Engineer: The target is U-scoloptoxin(16)-Er6a from Ethmostigmus rubripes.

Target sequence: WLSIGKIAIKDGKCDPKNGNLYAIGEKWYNDEDCFEITCIQGDKGSVAQQVASCPVHAVKPGCELVFPGGTYPKCCPYYECPNS

Starting minibinder: MYVVVFEDGDLYWFHLGNSTREAALRIARRILRAVTGSEIPLKLEDFRIYEVSREELERLKRMSVSELRKRFLGN

Analyst: Every structure and outcome here is predicted rather than measured.

Engineer: Binder Trp13, on strand 2, rests against target Ile4, Gly5, Gln49 and Val51. What does Trp13→Leu do?

Analyst: Computed binding goes up, and this variant becomes the current lead. Leucine only grazes target Ser3, Ile4 and Gly5, but binder Phe14 now packs against target Ile4. A smaller side chain probably lets the paired strands settle together.

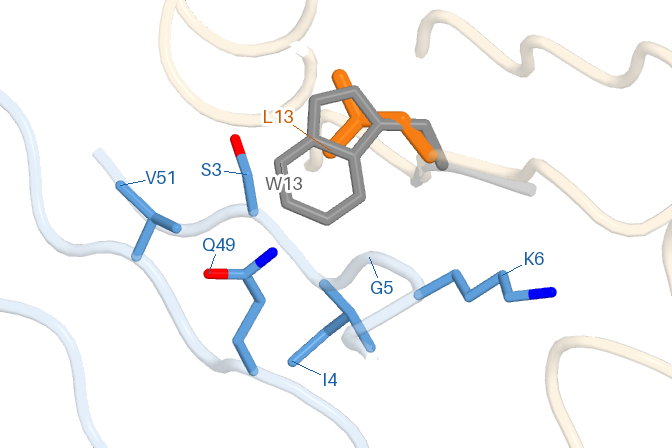
Binder Trp13→Leu, with the old side chain gray, the new one orange, and target Ser3, Ile4, Gly5, Lys6, Gln49 and Val51 blue. Each close-up shows one of several predicted models, with close polar atoms joined by dashes; the discussion ignores those that don't recur across predictions.

Engineer: What about Asn18→Ser/Ile27→Asp/Ser38→Gly? In the binder, Asn18 touches target Trp1, Ile27 meets target Phe35 and Ser53, and loop residue Ser38 has no lasting contact.

Analyst: Computed binding rises slightly, so all three are carried forward. Ser18 and Asp27 just brush target Trp1, Gly38 stays clear, and binder Ile31 picks up target Ser3. These contacts offer no clear explanation.

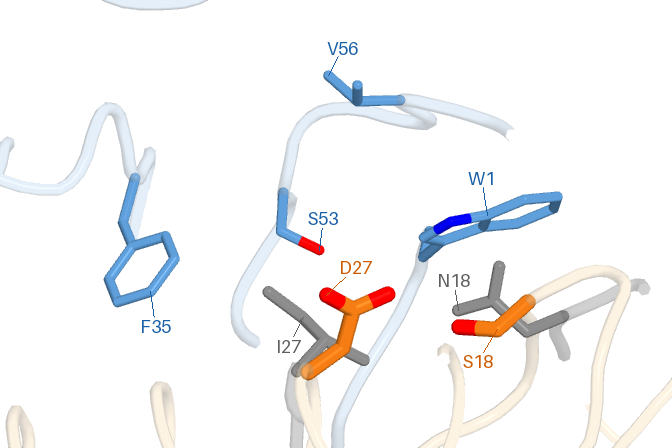
Binder Ile27→Asp and Asn18→Ser, with target Trp1, Phe35, Ser53 and Val56.

Engineer: Binder Val35 on helix 1 touches target Gln49, and binder Val65 on helix 3 touches target Ile40, Gly42 and Ala48. How does Val35→Tyr/Val65→Asp fare?

Analyst: It becomes the current lead, with computed binding slightly up. Tyr35 lies against target Lys6 and Ile7 and hydrogen-bonds to the backbone of target Ala8. Asp65 meets target Ile4, Gly42 and Ala48 and hydrogen-bonds to the backbone of target Asp43. Either new bond could contribute.

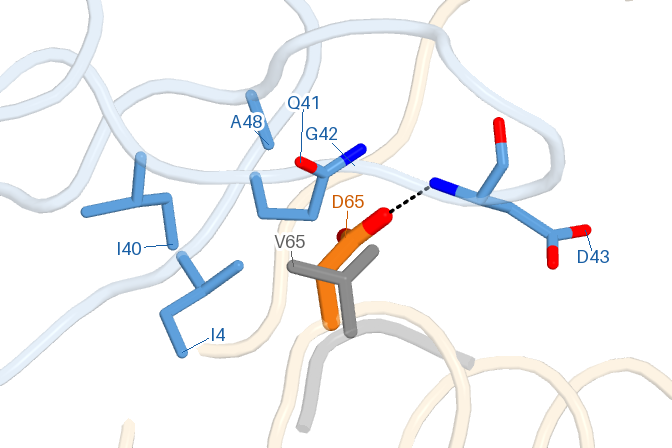
Binder Val65→Asp among target Ile4, Ile40, Gly42, Asp43 and Ala48.

Engineer: And Phe14→Ser/Arg30→Ser? Binder Phe14 has packing and a backbone hydrogen bond with target Ile4. Binder Arg30, on helix 1, forms a salt bridge with target Asp33, bonds to its backbone and leans on target Phe35.

Analyst: Computed binding goes down sharply, and the binder cannot be placed reliably. Serine is probably too small to replace either the ring's packing or the arginine's charged reach, though their shares of the loss are unknown.

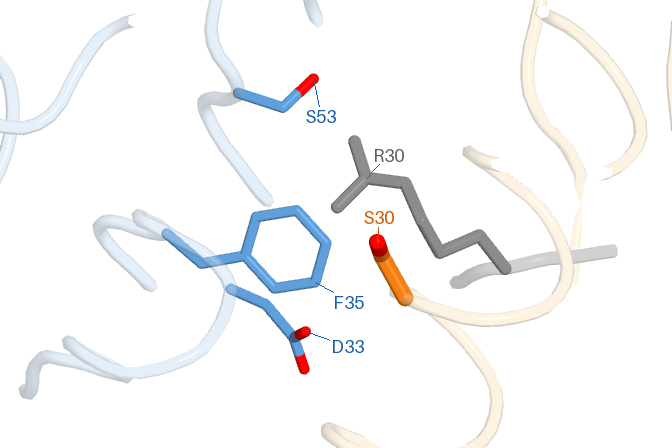
Binder Arg30→Ser, with target Asp33, Phe35 and Ser53.

Engineer: Binder Tyr12, on strand 2, covers target Gly5 and Lys6 and pairs with the latter's backbone. What happens with Tyr12→Gln?

Analyst: There is a large fall in computed binding. Glutamine keeps the backbone bond and packing with target Lys6 but leaves Gly5. Binder Asp10, Leu11 and Phe14 also lose packing contacts. The flat ring likely covers the glycine in a way a flexible polar chain cannot.

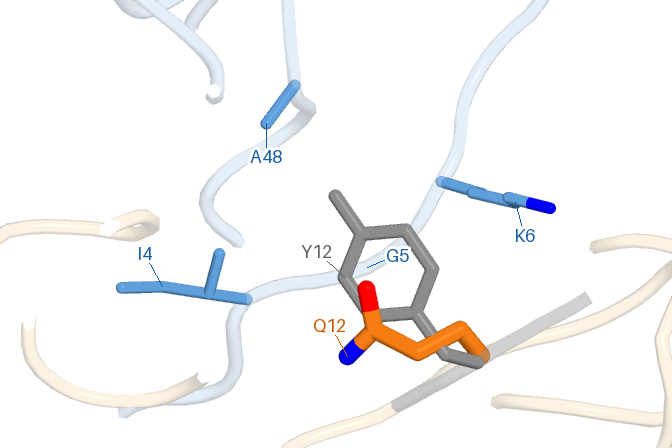
Binder Tyr12→Gln beside target Ile4, Gly5, Lys6 and Ala48.

Engineer: Consider Tyr12→Leu/Leu13→Asn/Phe14→Ile. This binder stretch runs along target Ser3 to Lys6, with Leu13 making only light contact.

Analyst: Computed binding drops steeply, and no dependable arrangement of the complex emerges. Removing both rings and adding asparagine, a poor strand former, may undermine the strand pairing.

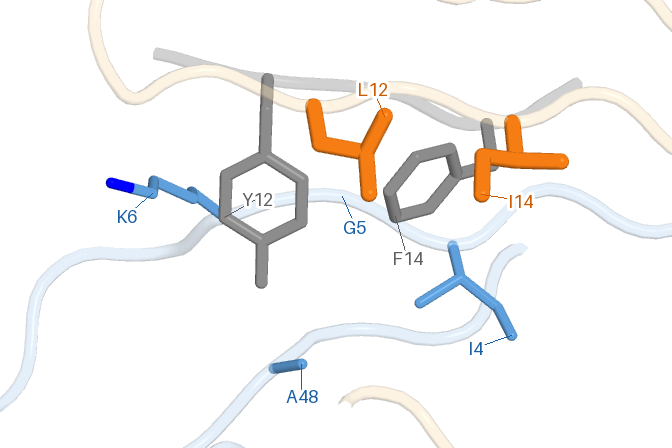
Binder Tyr12→Leu and Phe14→Ile, with target Ile4, Gly5, Lys6 and Ala48.

Engineer: What about Arg30→Phe alone, where the binder's arginine engages target Asp33 and Phe35?

Analyst: That sends computed binding far down. Phenylalanine touches target Asp33, Phe35 and Val56, but can form neither the salt bridge nor the hydrogen bond. Binder Arg26 gains contacts with target Val56 and His57, apparently too little to replace that polar anchor.

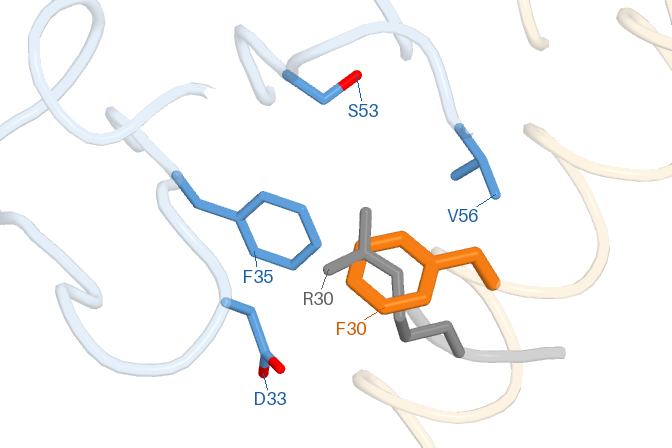
Binder Arg30→Phe near target Asp33, Phe35, Ser53 and Val56.

Engineer: Binder Met1, on strand 1, sits against target Trp1. Does Met1→Phe matter?

Analyst: Computed binding is about level, and the current lead keeps methionine. Phenylalanine also rests on target Trp1, suggesting that either hydrophobic side chain serves.

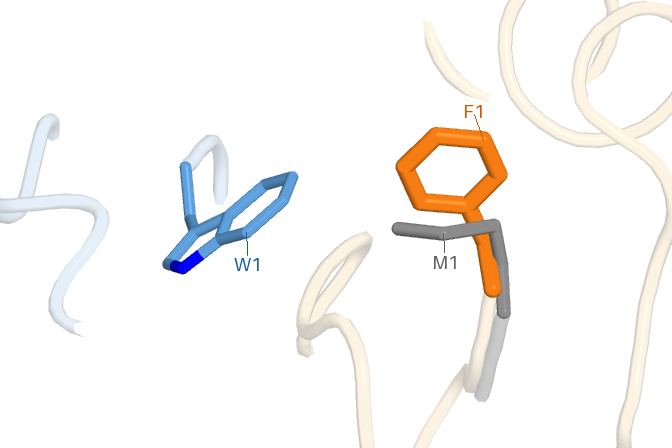
Binder Met1→Phe next to target Trp1.

Engineer: How about Ser18→Lys/Asp65→Val/Arg69→Met? In the binder, Ser18 skims target Trp1, Asp65 bonds to the backbone of target Asp43, and Arg69 forms a salt bridge with that same aspartate.

Analyst: Computed binding goes down a long way. Lys18 packs against target Trp1, Val65 against target Gly42 and Met69 against target Asp43, while binder Phe14 and Leu16 lose packing. Giving up both polar links from helix 3 is a plausible cause, though the lysine may contribute.

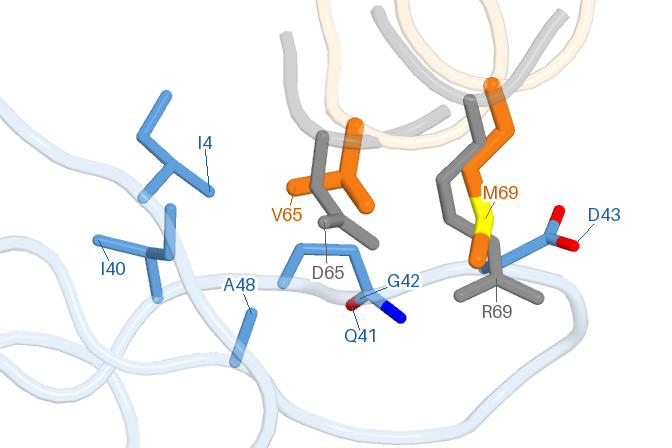
Binder Asp65→Val and Arg69→Met, with target Ile4, Gly42, Asp43 and Ala48.

Engineer: Binder Tyr35 contacts target Lys6, Ile7 and the Ala8 backbone. What does Tyr35→Gln give?

Analyst: Lower computed binding. Glutamine hydrogen-bonds to the backbone of target Lys6 but lacks the ring's packing. Binder Ile31 loses target Val51, and binder Ala34 loses target Phe35. A more polar residue may seat helix 1 less well.

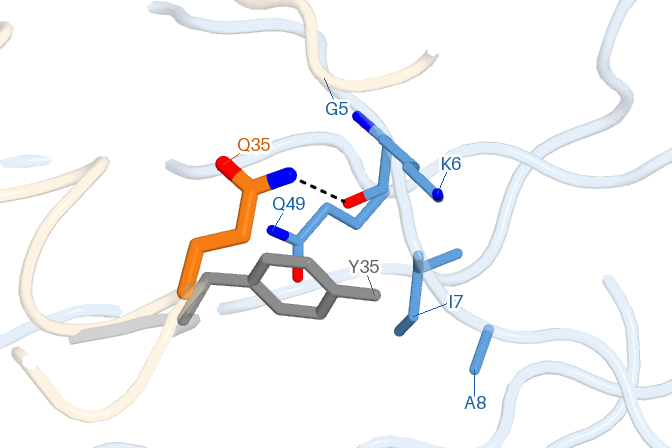
Binder Tyr35→Gln, with target Gly5, Lys6, Ile7, Ala8 and Gln49.

Engineer: And Tyr35→Val/Lys43→Arg? It changes the same tyrosine, plus a binder loop lysine with no regular target partner.

Analyst: Computed binding hardly moves, and the current lead stands. Val35 touches target Gln49, Arg43 stays out of the interface, and binder Asp65 loses its bond to the target backbone. Valine's nonpolar packing seems an adequate substitute for the ring here.

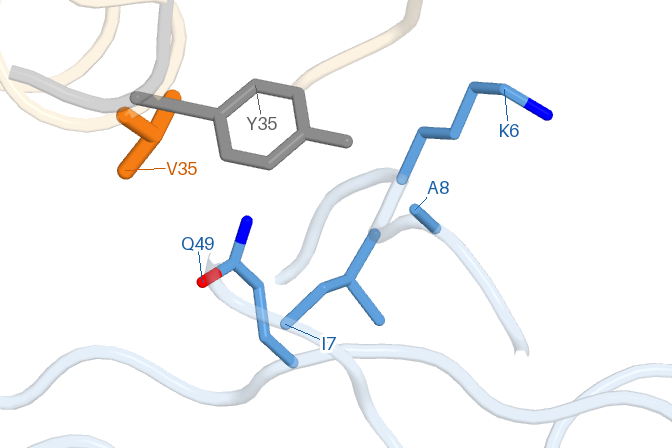
Binder Tyr35→Val, with target Lys6, Ile7, Ala8 and Gln49.

Engineer: Take Leu11→Val/Leu13→Trp/Tyr35→Val. Binder Leu11 and Tyr35 both touch target Lys6, while binder Leu13 grazes target Ser3 to Gly5.

Analyst: Computed binding goes down. Val11 retains target Lys6, Val35 scarcely reaches target Gln49 and Val51, and Trp13 presses on those two and on target Ser3 to Gly5. Binder Arg30 loses target Asp33 and Phe35. Tryptophan's bulk may displace helix 1, consistent with the earlier advantage of leucine, but it is not isolated here.

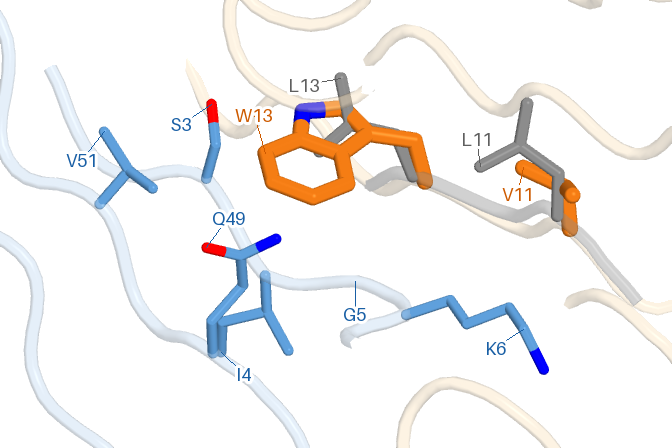
Binder Leu13→Trp and Leu11→Val, with target Ser3 to Lys6, Gln49 and Val51.

Engineer: What about Ser18→Asn/Tyr35→Val? The binder's serine lightly touches target Trp1, and its tyrosine lies along target Lys6 to Ala8.

Analyst: This pair lowers computed binding. Asn18 rests on target Trp1 and Val35 on target Gln49, while binder Asp65 and Arg69 lose their polar links to target Asp43. Since valine is tolerated in another variant, suspicion falls on asparagine or the combination.

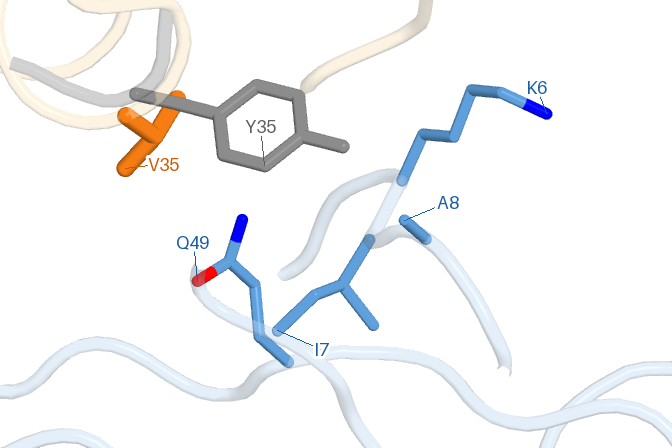
Binder Tyr35→Val near target Lys6, Ile7, Ala8 and Gln49.

Engineer: Binder His15 touches target Trp1 and hydrogen-bonds to target Ser3, and binder Tyr12 covers target Gly5 and Lys6. How does Tyr12→Trp/His15→Tyr do?

Analyst: Computed binding falls heavily. Trp12 keeps the backbone pairing and spreads onto target Ile4 and Ala48, while binder Phe14 loses its packing on that isoleucine. Tyr15 touches target Trp1 and Ser3 without the hydrogen bond. Crowding, the missing bond or both could be responsible.

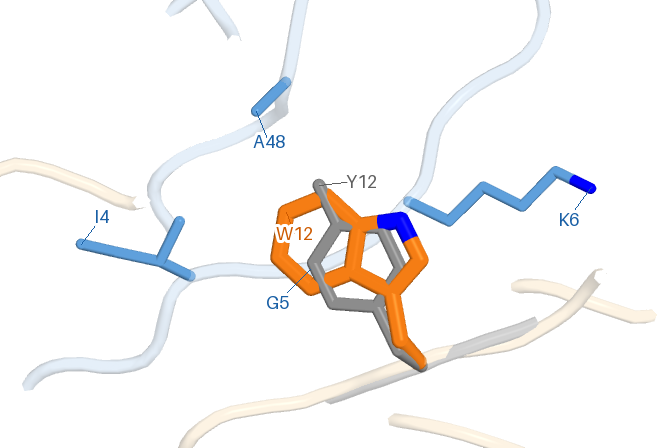
Binder Tyr12→Trp, with target Ile4, Gly5, Lys6 and Ala48.

Engineer: Binder Leu13 makes only glancing contact with target Ser3, Ile4 and Gly5. What follows from Leu13→Phe?

Analyst: A large drop in computed binding. Phenylalanine packs against target Ser3, and binder Arg30 loses its salt bridge and hydrogen bond to target Asp33. As with tryptophan, a ring here seems to disturb the seating of helix 1.

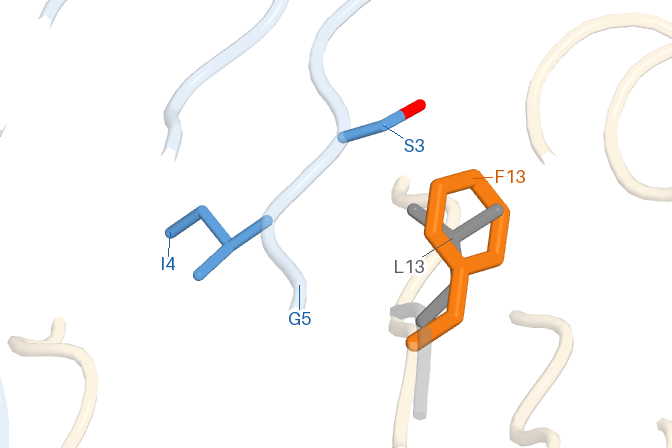
Binder Leu13→Phe beside target Ser3, Ile4 and Gly5.

Engineer: And Leu11→Tyr/Phe14→Ile, where the binder's leucine rests on target Lys6 and its phenylalanine on target Ile4?

Analyst: Computed binding ends up much lower. Tyr11 hardly reaches target Lys6, and Ile14 keeps the backbone bond to target Ile4 without the packing. Binder Tyr12 also loses its backbone bond to target Lys6, so the two substitutions together probably loosen the strand pairing.

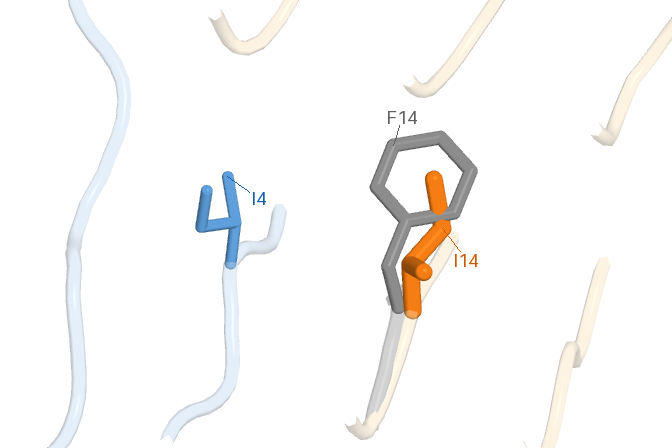
Binder Phe14→Ile next to target Ile4.

Engineer: What does Asp27→Phe/Ile31→Trp/Asp65→Thr do? In the binder, Asp27 brushes target Trp1 and Val56, Ile31 sits on target Phe35 and Val51, and Asp65 contacts target Ile4, Gly42, Asp43 and Ala48.

Analyst: It takes computed binding down sharply, leaving no trustworthy model of the contacts. Tryptophan may be too large for the isoleucine's space, but the effects cannot be separated.

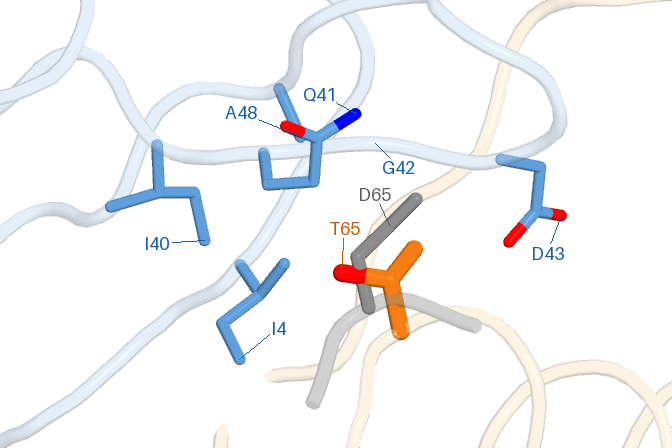
Binder Asp65→Thr among target Ile4, Ile40, Gly42, Asp43 and Ala48.

Engineer: Which design comes out best overall?

Analyst: The one carrying Trp13→Leu/Asn18→Ser/Ile27→Asp/Val35→Tyr/Ser38→Gly/Val65→Asp. Its computed binding is far above that of the start, and its interface is predicted with confidence.

Its sequence: MYVVVFEDGDLYLFHLGSSTREAALRDARRILRAYTGGEIPLKLEDFRIYEVSREELERLKRMSDSELRKRFLGN

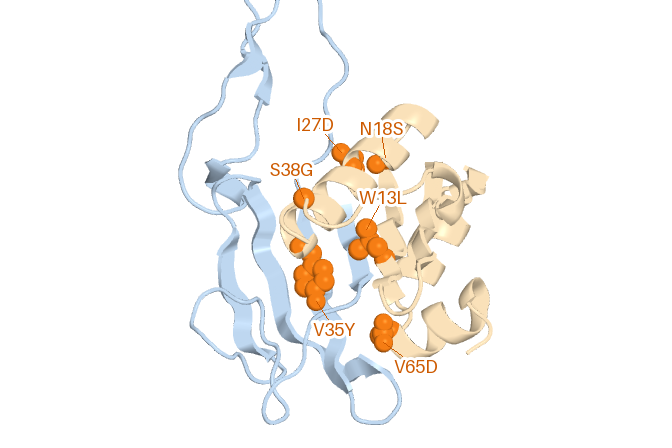
The whole final complex, with the target pale blue, the binder pale orange and side chains that differ from the start as orange spheres.

Engineer: So what does this target want from a binder?

Analyst: The predictions favor a strand that pairs with the target's first residues, joining the backbones of binder Tyr12, Phe14 and Leu16 to target Lys6, Ile4 and Leu2. On that binder strand, they prefer tyrosine to glutamine at 12 and leucine to a bulky ring at 13. Phenylalanine at 14 and a hydrogen-bonding histidine at 15 look worth keeping, though that evidence comes from combined substitutions.

They also favor polar anchors on two target aspartates: binder Arg30 on target Asp33, and binder Asp65, Ser66 and Arg69 around target Asp43. Binder Ile31 supplies hydrophobic packing on target Phe35 and Val51. Binder position 35 suits tyrosine, and sometimes valine, better than glutamine, while position 1 accepts methionine or phenylalanine.

What they disfavor is stripping the rings from the pairing strand, crowding it with larger ones, or trading the charged anchors for hydrophobic contact.